# Antibody replacements against a chromo shadow domain protein

The target is a chromo shadow domain-containing protein from Acrobeloides nanus, and the binder is an antibody Fv. All structures and outcomes here are computed, and none has been tested by experiment.

Target sequence: NEPTQKKATVETPKEKPKESYGITRSDAVDFIIGVKKDEHDEELEALVKYKNGNDEFIPTSIVAELAPKDLIQYYESRLRFLQA

Starting design: VH: EVQLQQSGPELVRPGASMKISCKASGYTFTGYNMNWVKQSHGKNLEWIGLIDFLKGGTSYNQKFKGKATLTVDKSSSTAYMELLSLTSEDSAVYYCARIPILFLNEENENYWGQGTTLTVSS VL: QAVVTQESALTTSPGETVTLTCRSSTGAGITGHHVNWVQEKPDHLFTGLIGGDNNRSPGVPARFSGSLIGDKAALTITGAQTEDEAIYFCALLYSGHWVFGGGTKLTVL

This is the structural model for those sequences.
């Protein structure tokens, strides 16, 4: 089975125009489902679930600008305090 | 150890509703989502949806909107899935599972419940 | 709708190294889909093996490893054992939804 050189995703930057994100249009954030590294392993993206039912990956830099409290709440829920 | 203990098998009539429970232990529940998965005919796996333990927020596979309702009881560390208007096509084994998204050691741990067999007799 | 493709069956022998693959049909790269691997044994016994592409769950033998190779995710069993005979599923994350592959039946003779 020869390696199939699938013409997958063009190696364009994952960064979309900021105004294309629902959070920029003031769509209300419900919660953050998770945070991952992008496909180039260069920055973090948050999977944002909106109250209107939609979701999308948004760079955390943008979430920090436009919905910082939701991002902070997500990070706080995952804090672990190591026992000395 | 992380454990996900599901309620036992059920035999129900068409048109009924039923609720499956998934009690979690061995980790901090508010830090993780709970996923639900359907296994038909002992093979195919379909993701039903997830629920966030902290806020109770949900995300559903569109195929299961209107069929499945996910809830949590934080005081008992238990997630629930209610299935509505049952038909023979709902007969399957259902699992709760912690399926990680974030690349951290603790958050990358994948845990599954033992499964709950649902039989809808026609 | 995304389809996740796995080999339907593979056969190996004790002590051999075997690699199972998992690929997205959408042509999107596999990186960033948060690959998870789970093992199913009789009867419906699911054991999580790998989360976050390459992180073993506690208690999973070191012979199991995950990796990303080109447009595929791979589960490698180095030094397969007879108890590794099972069905192996991968799951890929697409915009908040997990999509499972059809599973690979691994036979260890």
């Amino acid at each position: 089975n020869e390696p199939t050189q699938k013409k997958a995703t063009v190696e364009t930057p994952k960064e979309k125009p900021k105004e294309s994100y629902g959070i920029t249009r003031s769509d209300a954030v419900d919660f953050i489902i998770g945070v991952k590294k992008d496909e180039h392993d260069e920055e973090l993206e948050a999977l944002v679930k909106y109250k209107n039912g939609n979701d999308e990956f948004i760079p955390t830099s943008i979430v920090a600008e436009l919905a910082p409290k939701d991002l902070i709440q997500y990070y706080e829920s995952r804090l672990r305090f190591l026992q000395a | 150890e992380v454990q996900l203990q599901q309620s036992g098998p059920e035999l129900v009539r068409p048109g009924a509703s039923m609720k499956i429970s998934c009690k979690a232990s061995g980790y901090t529940f508010t830090g993780y989502n709970m996923n639900w998965v359907k296994q038909s005919h002992g093979k195919n796996l379909e993701w039903i949806g997830l629920i966030d333990f902290l806020k109770g927020g949900t995300s559903y596979n569109q195929k299961f909107k209107g069929k499945a309702t996910l809830t949590v009881d934080k005081s008992s560390s238990t997630a629930y899935m209610e299935l509505l208007s049952l038909t023979s096509e709902d007969s399957a084994v259902y699992y709760c599972a912690r399926i990680p998204i974030l690349f951290l050691n603790e958050e990358n741990e994948n845990y599954w419940g033992q499964g709950t067999t649902l039989t809808v007799s026609s | 709708q995304a389809v996740v493709t796995q080999e339907s069956a593979l056969t190996t022998s004790p002590g051999e190294t075997v690699t199972l693959t998992c690929r997205s049909s959408t042509g999107a790269g596999i990186t960033g889909h948060h690959v998870n691997w789970v093992q199913e044994k009789p009867d419906h016994l699911f054991t999580g093996l790998i989360g976050g592409d390459n992180n073993r769950s506690p208690g999973v033998p070191a012979r199991f490893s995950g990796s990303l190779i080109g447009d595929k995710a791979a589960l490698t069993i180095t030094g397969a054992q007879t108890e590794d005979e099972a069905i192996y599923f991968c799951a890929l994350l697409y915009s908040g939804h997990w999509v499972f592959g059809g599973g690979t039946k691994l036979t260890v003779l």

Numbering runs sequentially along each chain. H: marks heavy-chain residues, L: marks light-chain residues, and unprefixed residues belong to the target.

The starting Fv lies along a target strand, with H:L50 against F31 and I33, H:I101 against G34, L:H34 against K36, and H:N33 hydrogen-bonded to the I33 backbone. H:S59 and L:S95 form hydrogen bonds with K49 and D55, while H:G31 and H:E107 engage R78 on a helix. Each mutant is made from and compared with the incumbent, the best design so far.

## L:A28T and L:H97N

L:A28 in CDR-L1 has no lasting contact, and L:H97 in CDR-L3 only brushes D55. What do threonine and asparagine do here?

Result: The mutant is level with the incumbent in the prediction and is not kept. Neither new residue engages the target, which probably explains the tie.

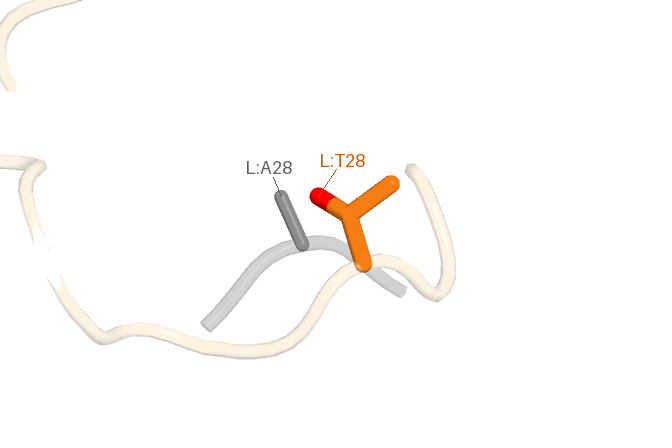
L:A28T with the old binder overlaid on the new pose and no target residue near enough to draw; close-ups show old side chains gray, new ones orange and target residues blue. In every panel, a dashed line is a polar contact in that particular model; only those that persist from model to model count as bonds in the text.

## H:G31D and L:G96M

The backbone of H:G31 in CDR-H1 hydrogen-bonds to R78, while L:G96 in CDR-L3 grazes L47 and D55. What happens when both glycines gain side chains?

Result: The pair underperforms badly in silico, with no reliable pose. Either site may lack room or need glycine's backbone freedom.

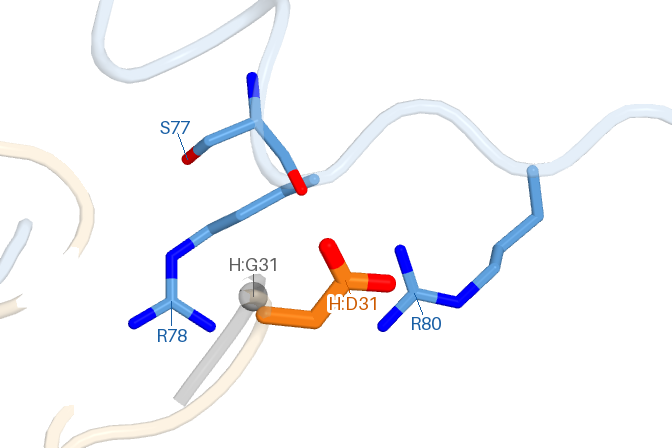
H:G31D overlaid on the earlier pose, beside S77, R78 and R80.

## H:S59F and H:I101V

H:S59 in CDR-H2 touches and hydrogen-bonds to K49, and H:I101 in CDR-H3 rests against G34. How does enlarging one and shortening the other fare?

Result: This mutant comes out behind in the prediction, and its placement is uncertain. Phenylalanine cannot make serine's hydrogen bond, and valine may reach the strand less well. Either could contribute.

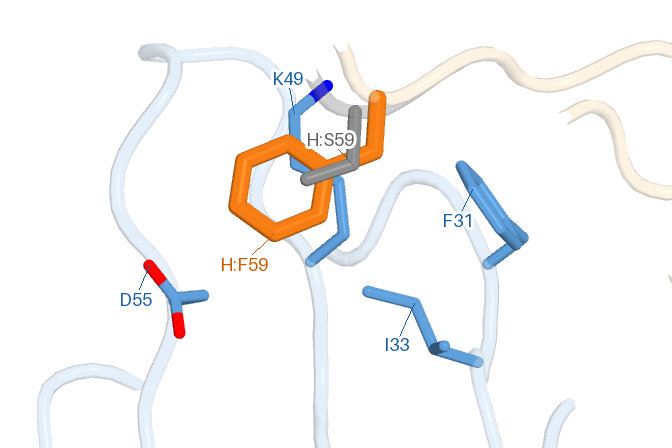
H:S59F with target residues F31, I33, K49 and D55.

## H:N110D and L:G29I

Neither H:N110 in CDR-H3 nor L:G29 in CDR-L1 holds a contact with the target. What follows from adding a charge and a branched side chain?

Result: The mutant underperforms in silico and has no dependable pose. The contacts do not explain why, though losing a glycine might alter the loop's shape.

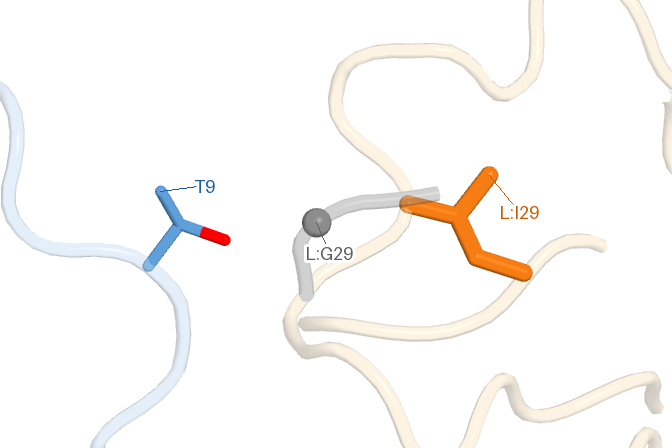
L:G29I overlaid on the earlier pose, near T9.

## H:I101L and L:H34V

H:I101 sits against G34, and L:H34 in CDR-L1 against K36. How do leucine and valine compare?

Result: Together they come out ahead in the prediction and are carried forward. Their partners remain G34 and K36. Aliphatic shapes may fit the exposed strand and lysine's hydrocarbon stem more closely, but the credit cannot be divided.

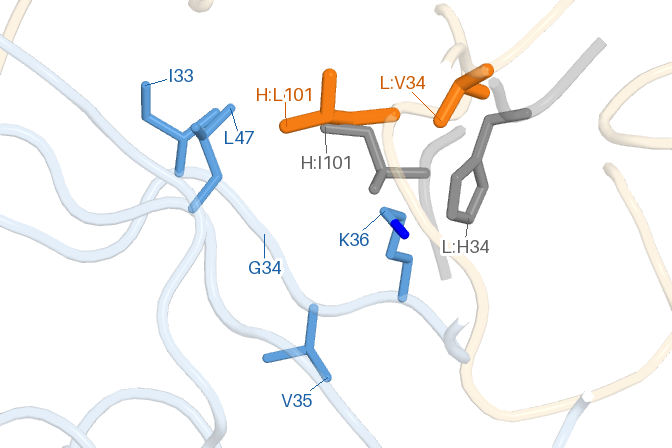
H:I101L and L:H34V with I33, G34, V35, K36 and L47.

## L:G96H

L:G96 lies just within reach of L47 and D55. What does a histidine do here?

Result: It underperforms the incumbent in silico. The histidine touches and hydrogen-bonds to D55, while H:K55 loses its bond to Q73. Since this replacement stands alone, it suggests that accommodating a side chain here costs more than the new contact returns.

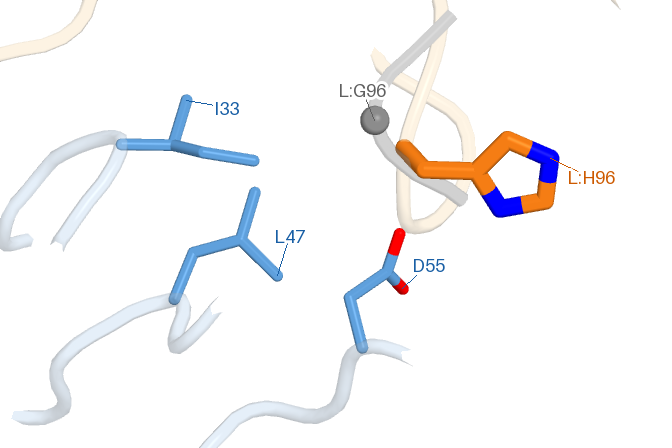
L:G96H with I33, L47 and D55.

## L:L93Q and L:G96F

In CDR-L3, L:L93 leans on F57 and L:G96 skims L47 and D55. How does making the first polar and the second aromatic turn out?

Result: The prediction puts this mutant far behind, without a trustworthy pose. Glutamine is probably a poorer partner for the F57 ring, and phenylalanine may crowd the glycine site.

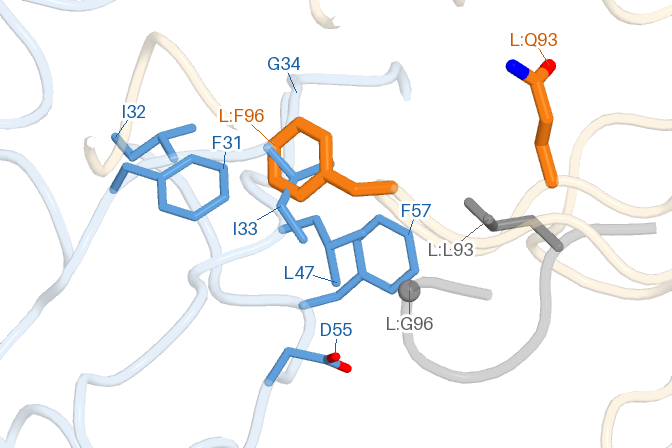
L:G96F and L:L93Q overlaid on the earlier pose, with I33, L47, D55 and F57 among the target residues.

## H:L102Q

H:L102 in CDR-H3 lies against V35 and K36. What changes with a polar side chain?

Result: Glutamine outperforms leucine in silico and joins the incumbent. It keeps the K36 contact and hydrogen-bonds to the K37 backbone, while H:L101 gains contact with F57. An amide plausibly suits the strand's exposed backbone groups. The H:K55 bond to Q73 is lost here too, so it appears dispensable.

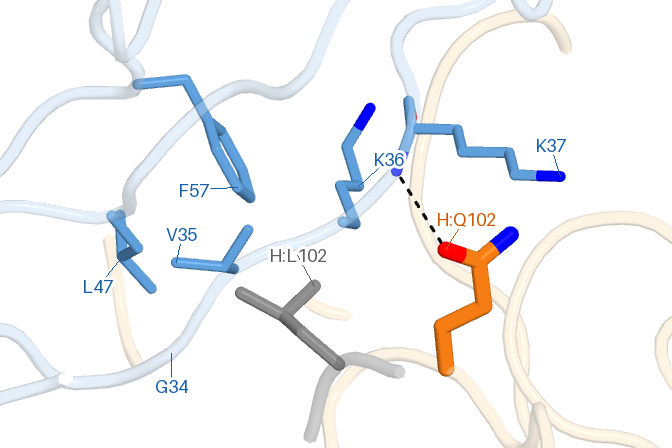
H:L102Q with G34, V35, K36, K37, L47 and F57.

## H:G57L and H:Q102F

H:G57 in CDR-H2 grazes D30 and F31, and H:Q102 touches K36 and bonds to the K37 backbone. How do hydrophobic replacements fare?

Result: They fall far behind in the prediction, which cannot place the mutant reliably. Phenylalanine lacks the hydrogen-bonding amide, and leucine may strain or crowd CDR-H2.

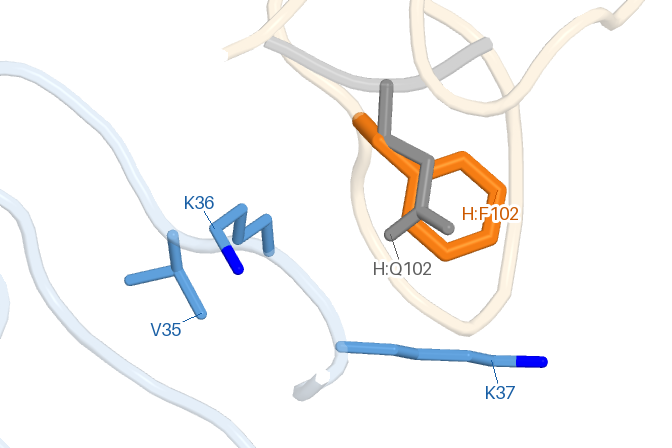
H:Q102F with V35, K36 and K37.

## H:E106L

H:E106 in CDR-H3 has no regular partner on the target. What is the effect of exchanging its charge for leucine?

Result: The two designs tie in silico, so the incumbent stays. Leucine also finds no partner, suggesting that this side chain matters little to the interface.

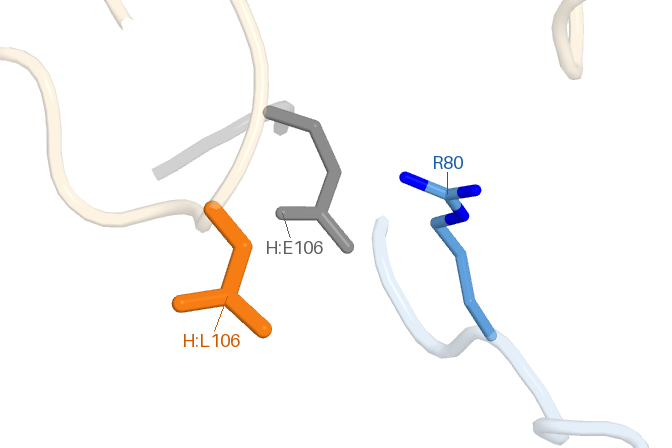
H:E106L near R80.

## L:G32D and L:G96N

L:G32 in CDR-L1 brushes E39, and the L:G96 backbone now hydrogen-bonds to D55. What do small polar side chains bring?

Result: The mutant comes out behind in the prediction. L:N96 touches and bonds to D55, but L:D32 puts a negative charge near E39. H:Q102 trades K36 for a bond to Y74, H:F103 meets K36, and H:L101 loses L47 and F57. Repulsion and lost hydrophobic contact may outweigh the gains.

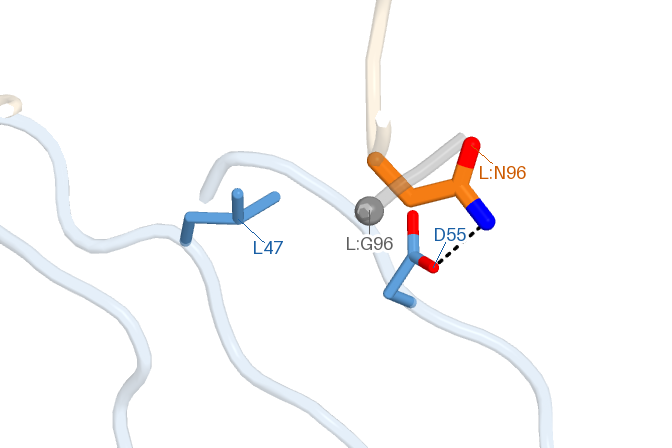
L:G96N with L47 and D55.

## H:L50D and H:T58I

In CDR-H2, H:L50 rests against F31, while H:T58 lightly touches F31 and K49. What happens with aspartate and isoleucine?

Result: In silico, the mutant underperforms by a wide margin and yields no convincing pose. Burying a charge against F31 is a plausible cause, although H:T58I may contribute.

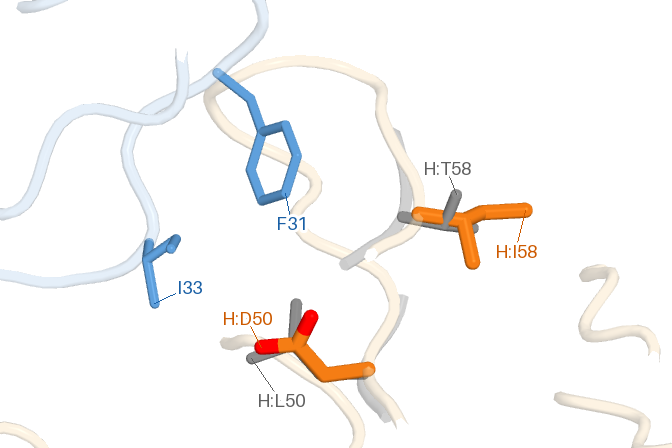
H:L50D and H:T58I overlaid on the earlier pose, with F31 and I33.

## H:L50M and L:D53Y

H:L50 contacts F31, whereas L:D53 in CDR-L2 makes no sustained contact. How do methionine and tyrosine perform?

Result: They come out far behind in the prediction, with the pose unresolved. Methionine is hydrophobic, so leucine's particular shape may matter. The tyrosine could equally be responsible.

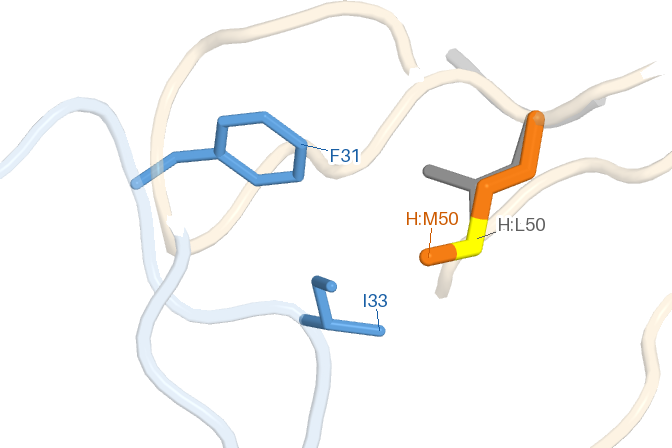
H:L50M overlaid on the earlier pose, with F31 and I33.

## H:Y32F and H:D52N

H:Y32 in CDR-H1 grazes R78, and H:D52 in CDR-H2 lies against F31. What comes of removing a hydroxyl and a charge?

Result: The prediction shows no real change, and the incumbent remains. The pose shifts, with H:F32 settling against R78, H:N52 staying on F31 and H:L104 meeting V35. The added contacts bring no evident net benefit.

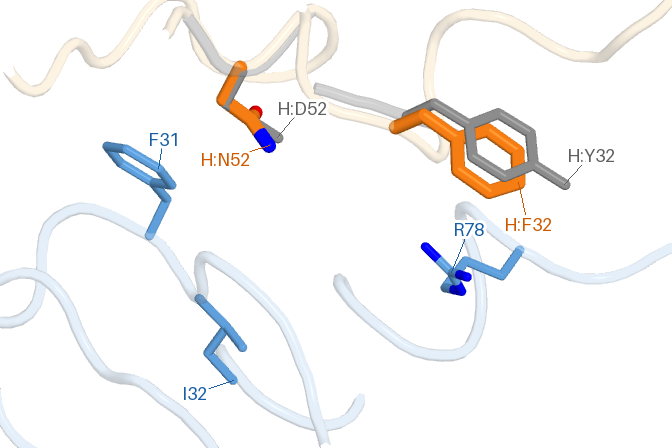
H:D52N and H:Y32F with F31, I32 and R78, the old binder overlaid on the new pose.

## H:L54G and H:Q102E

H:L54 in CDR-H2 touches Q73, and H:Q102 engages K36 and the K37 backbone. How do glycine and glutamate compare?

Result: This mutant matches the incumbent in silico and is set aside. In a shifted pose, H:E102 hydrogen-bonds to Y74 and forms a salt bridge with R78. H:G54 loses Q73, and H:L101 leaves L47 and F57, so gains and losses may cancel.

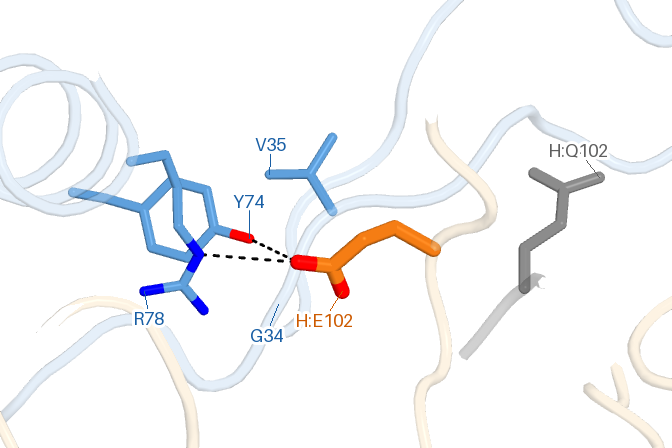
H:Q102E with G34, V35, Y74 and R78, the old binder overlaid on the new pose.

## H:D52N and H:F103L

H:D52 sits against F31, while H:F103 in CDR-H3 has no persistent contact. What does this pairing of asparagine and leucine do?

Result: It outperforms the incumbent in silico, and both replacements are kept. H:N52 still meets F31 and H:L103 remains unengaged, so the contacts offer no explanation. A neutral amide may suit the ring better, but H:D52N only tied when paired with H:Y32F and cannot take the credit alone.

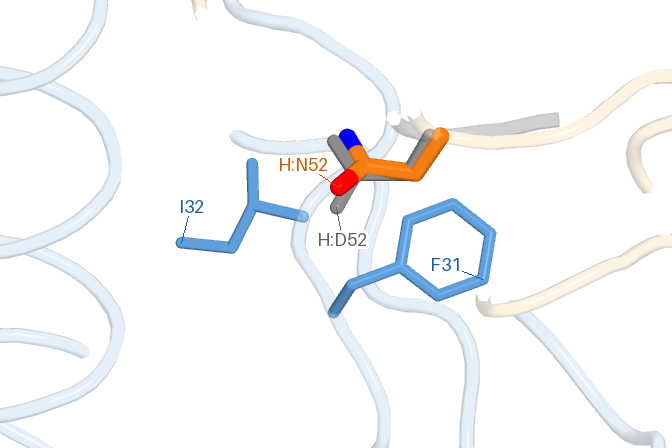
H:D52N with F31 and I32.

## H:T28N and H:N108D

Neither H:T28 in CDR-H1 nor H:N108 in CDR-H3 regularly touches the target. What follows from an amide and an acid at these sites?

Result: The mutant comes out ahead in the prediction and becomes the incumbent. H:N28 hydrogen-bonds to the backbones of S77 and L79, and H:D108 forms a salt bridge with R78. The pose shifts, adding a backbone bond between H:G31 and S77 and bringing H:L104 against V35 and K37. The pair probably helps anchor the helix end.

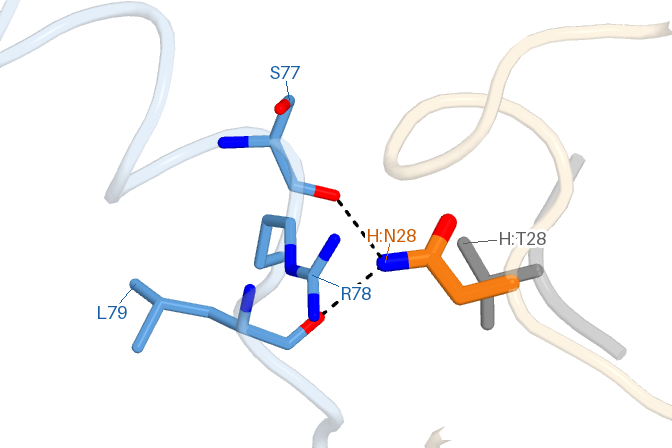
H:T28N with S77, R78 and L79.

## L:T31S

L:T31 in CDR-L1 has no stable contact. What does removing its methyl group do?

Result: Serine draws level with threonine in silico and is not adopted. It only brushes K36, probably too lightly to matter.

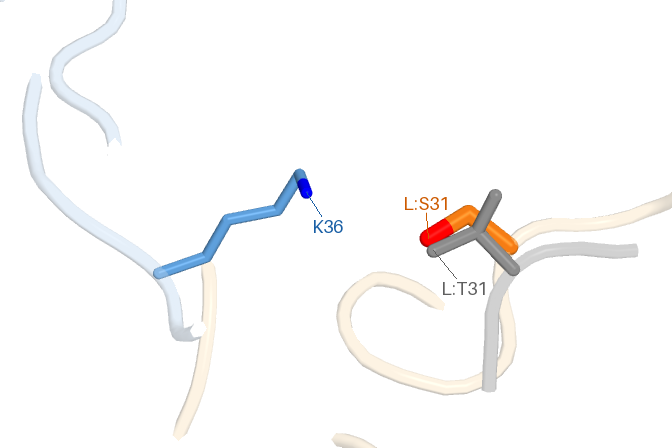
L:T31S near K36.

## The final design

The best design carries H:T28N, H:D52N, H:I101L, H:L102Q, H:F103L, H:N108D and L:H34V. It comes out far ahead of the start in the prediction, with a confidently modelled interface.

Final sequence: VH: EVQLQQSGPELVRPGASMKISCKASGYNFTGYNMNWVKQSHGKNLEWIGLINFLKGGTSYNQKFKGKATLTVDKSSSTAYMELLSLTSEDSAVYYCARIPLQLLNEEDENYWGQGTTLTVSS VL: QAVVTQESALTTSPGETVTLTCRSSTGAGITGHVVNWVQEKPDHLFTGLIGGDNNRSPGVPARFSGSLIGDKAALTITGAQTEDEAIYFCALLYSGHWVFGGGTKLTVL

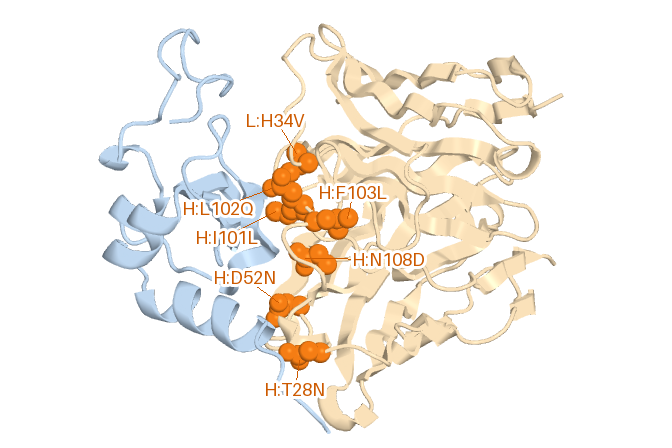
The final complex, with the target pale blue, the binder pale orange and side chains that differ from the start as orange spheres.

## What this target wants

The predictions favor aliphatic side chains over the target's strands: H:L50 against F31, H:L101 across G34, V35, L47 and F57, H:L104 beside V35 and K37, L:V34 against K36, and L:L93 against F57.

Around these, they favor polar groups that meet exposed backbone: H:N33 with I33, H:Q102 with K37, and H:N28 with S77 and L79. Of these, only glutamine's advantage is shown by a lone replacement. Complementary charges complete the modelled interface, pairing H:D108 with R78, H:E107 with R80, and H:K55 with D70.

The predictions also favor keeping glycine at L:G96 and H:G31, whose backbones bond to the target. Every mutant replacing L:G96 falls behind, even when its side chain bonds to D55. On the weaker evidence of paired replacements, they argue against changing H:L50, adding bulk at H:G57 or H:S59, and placing an acid near E39.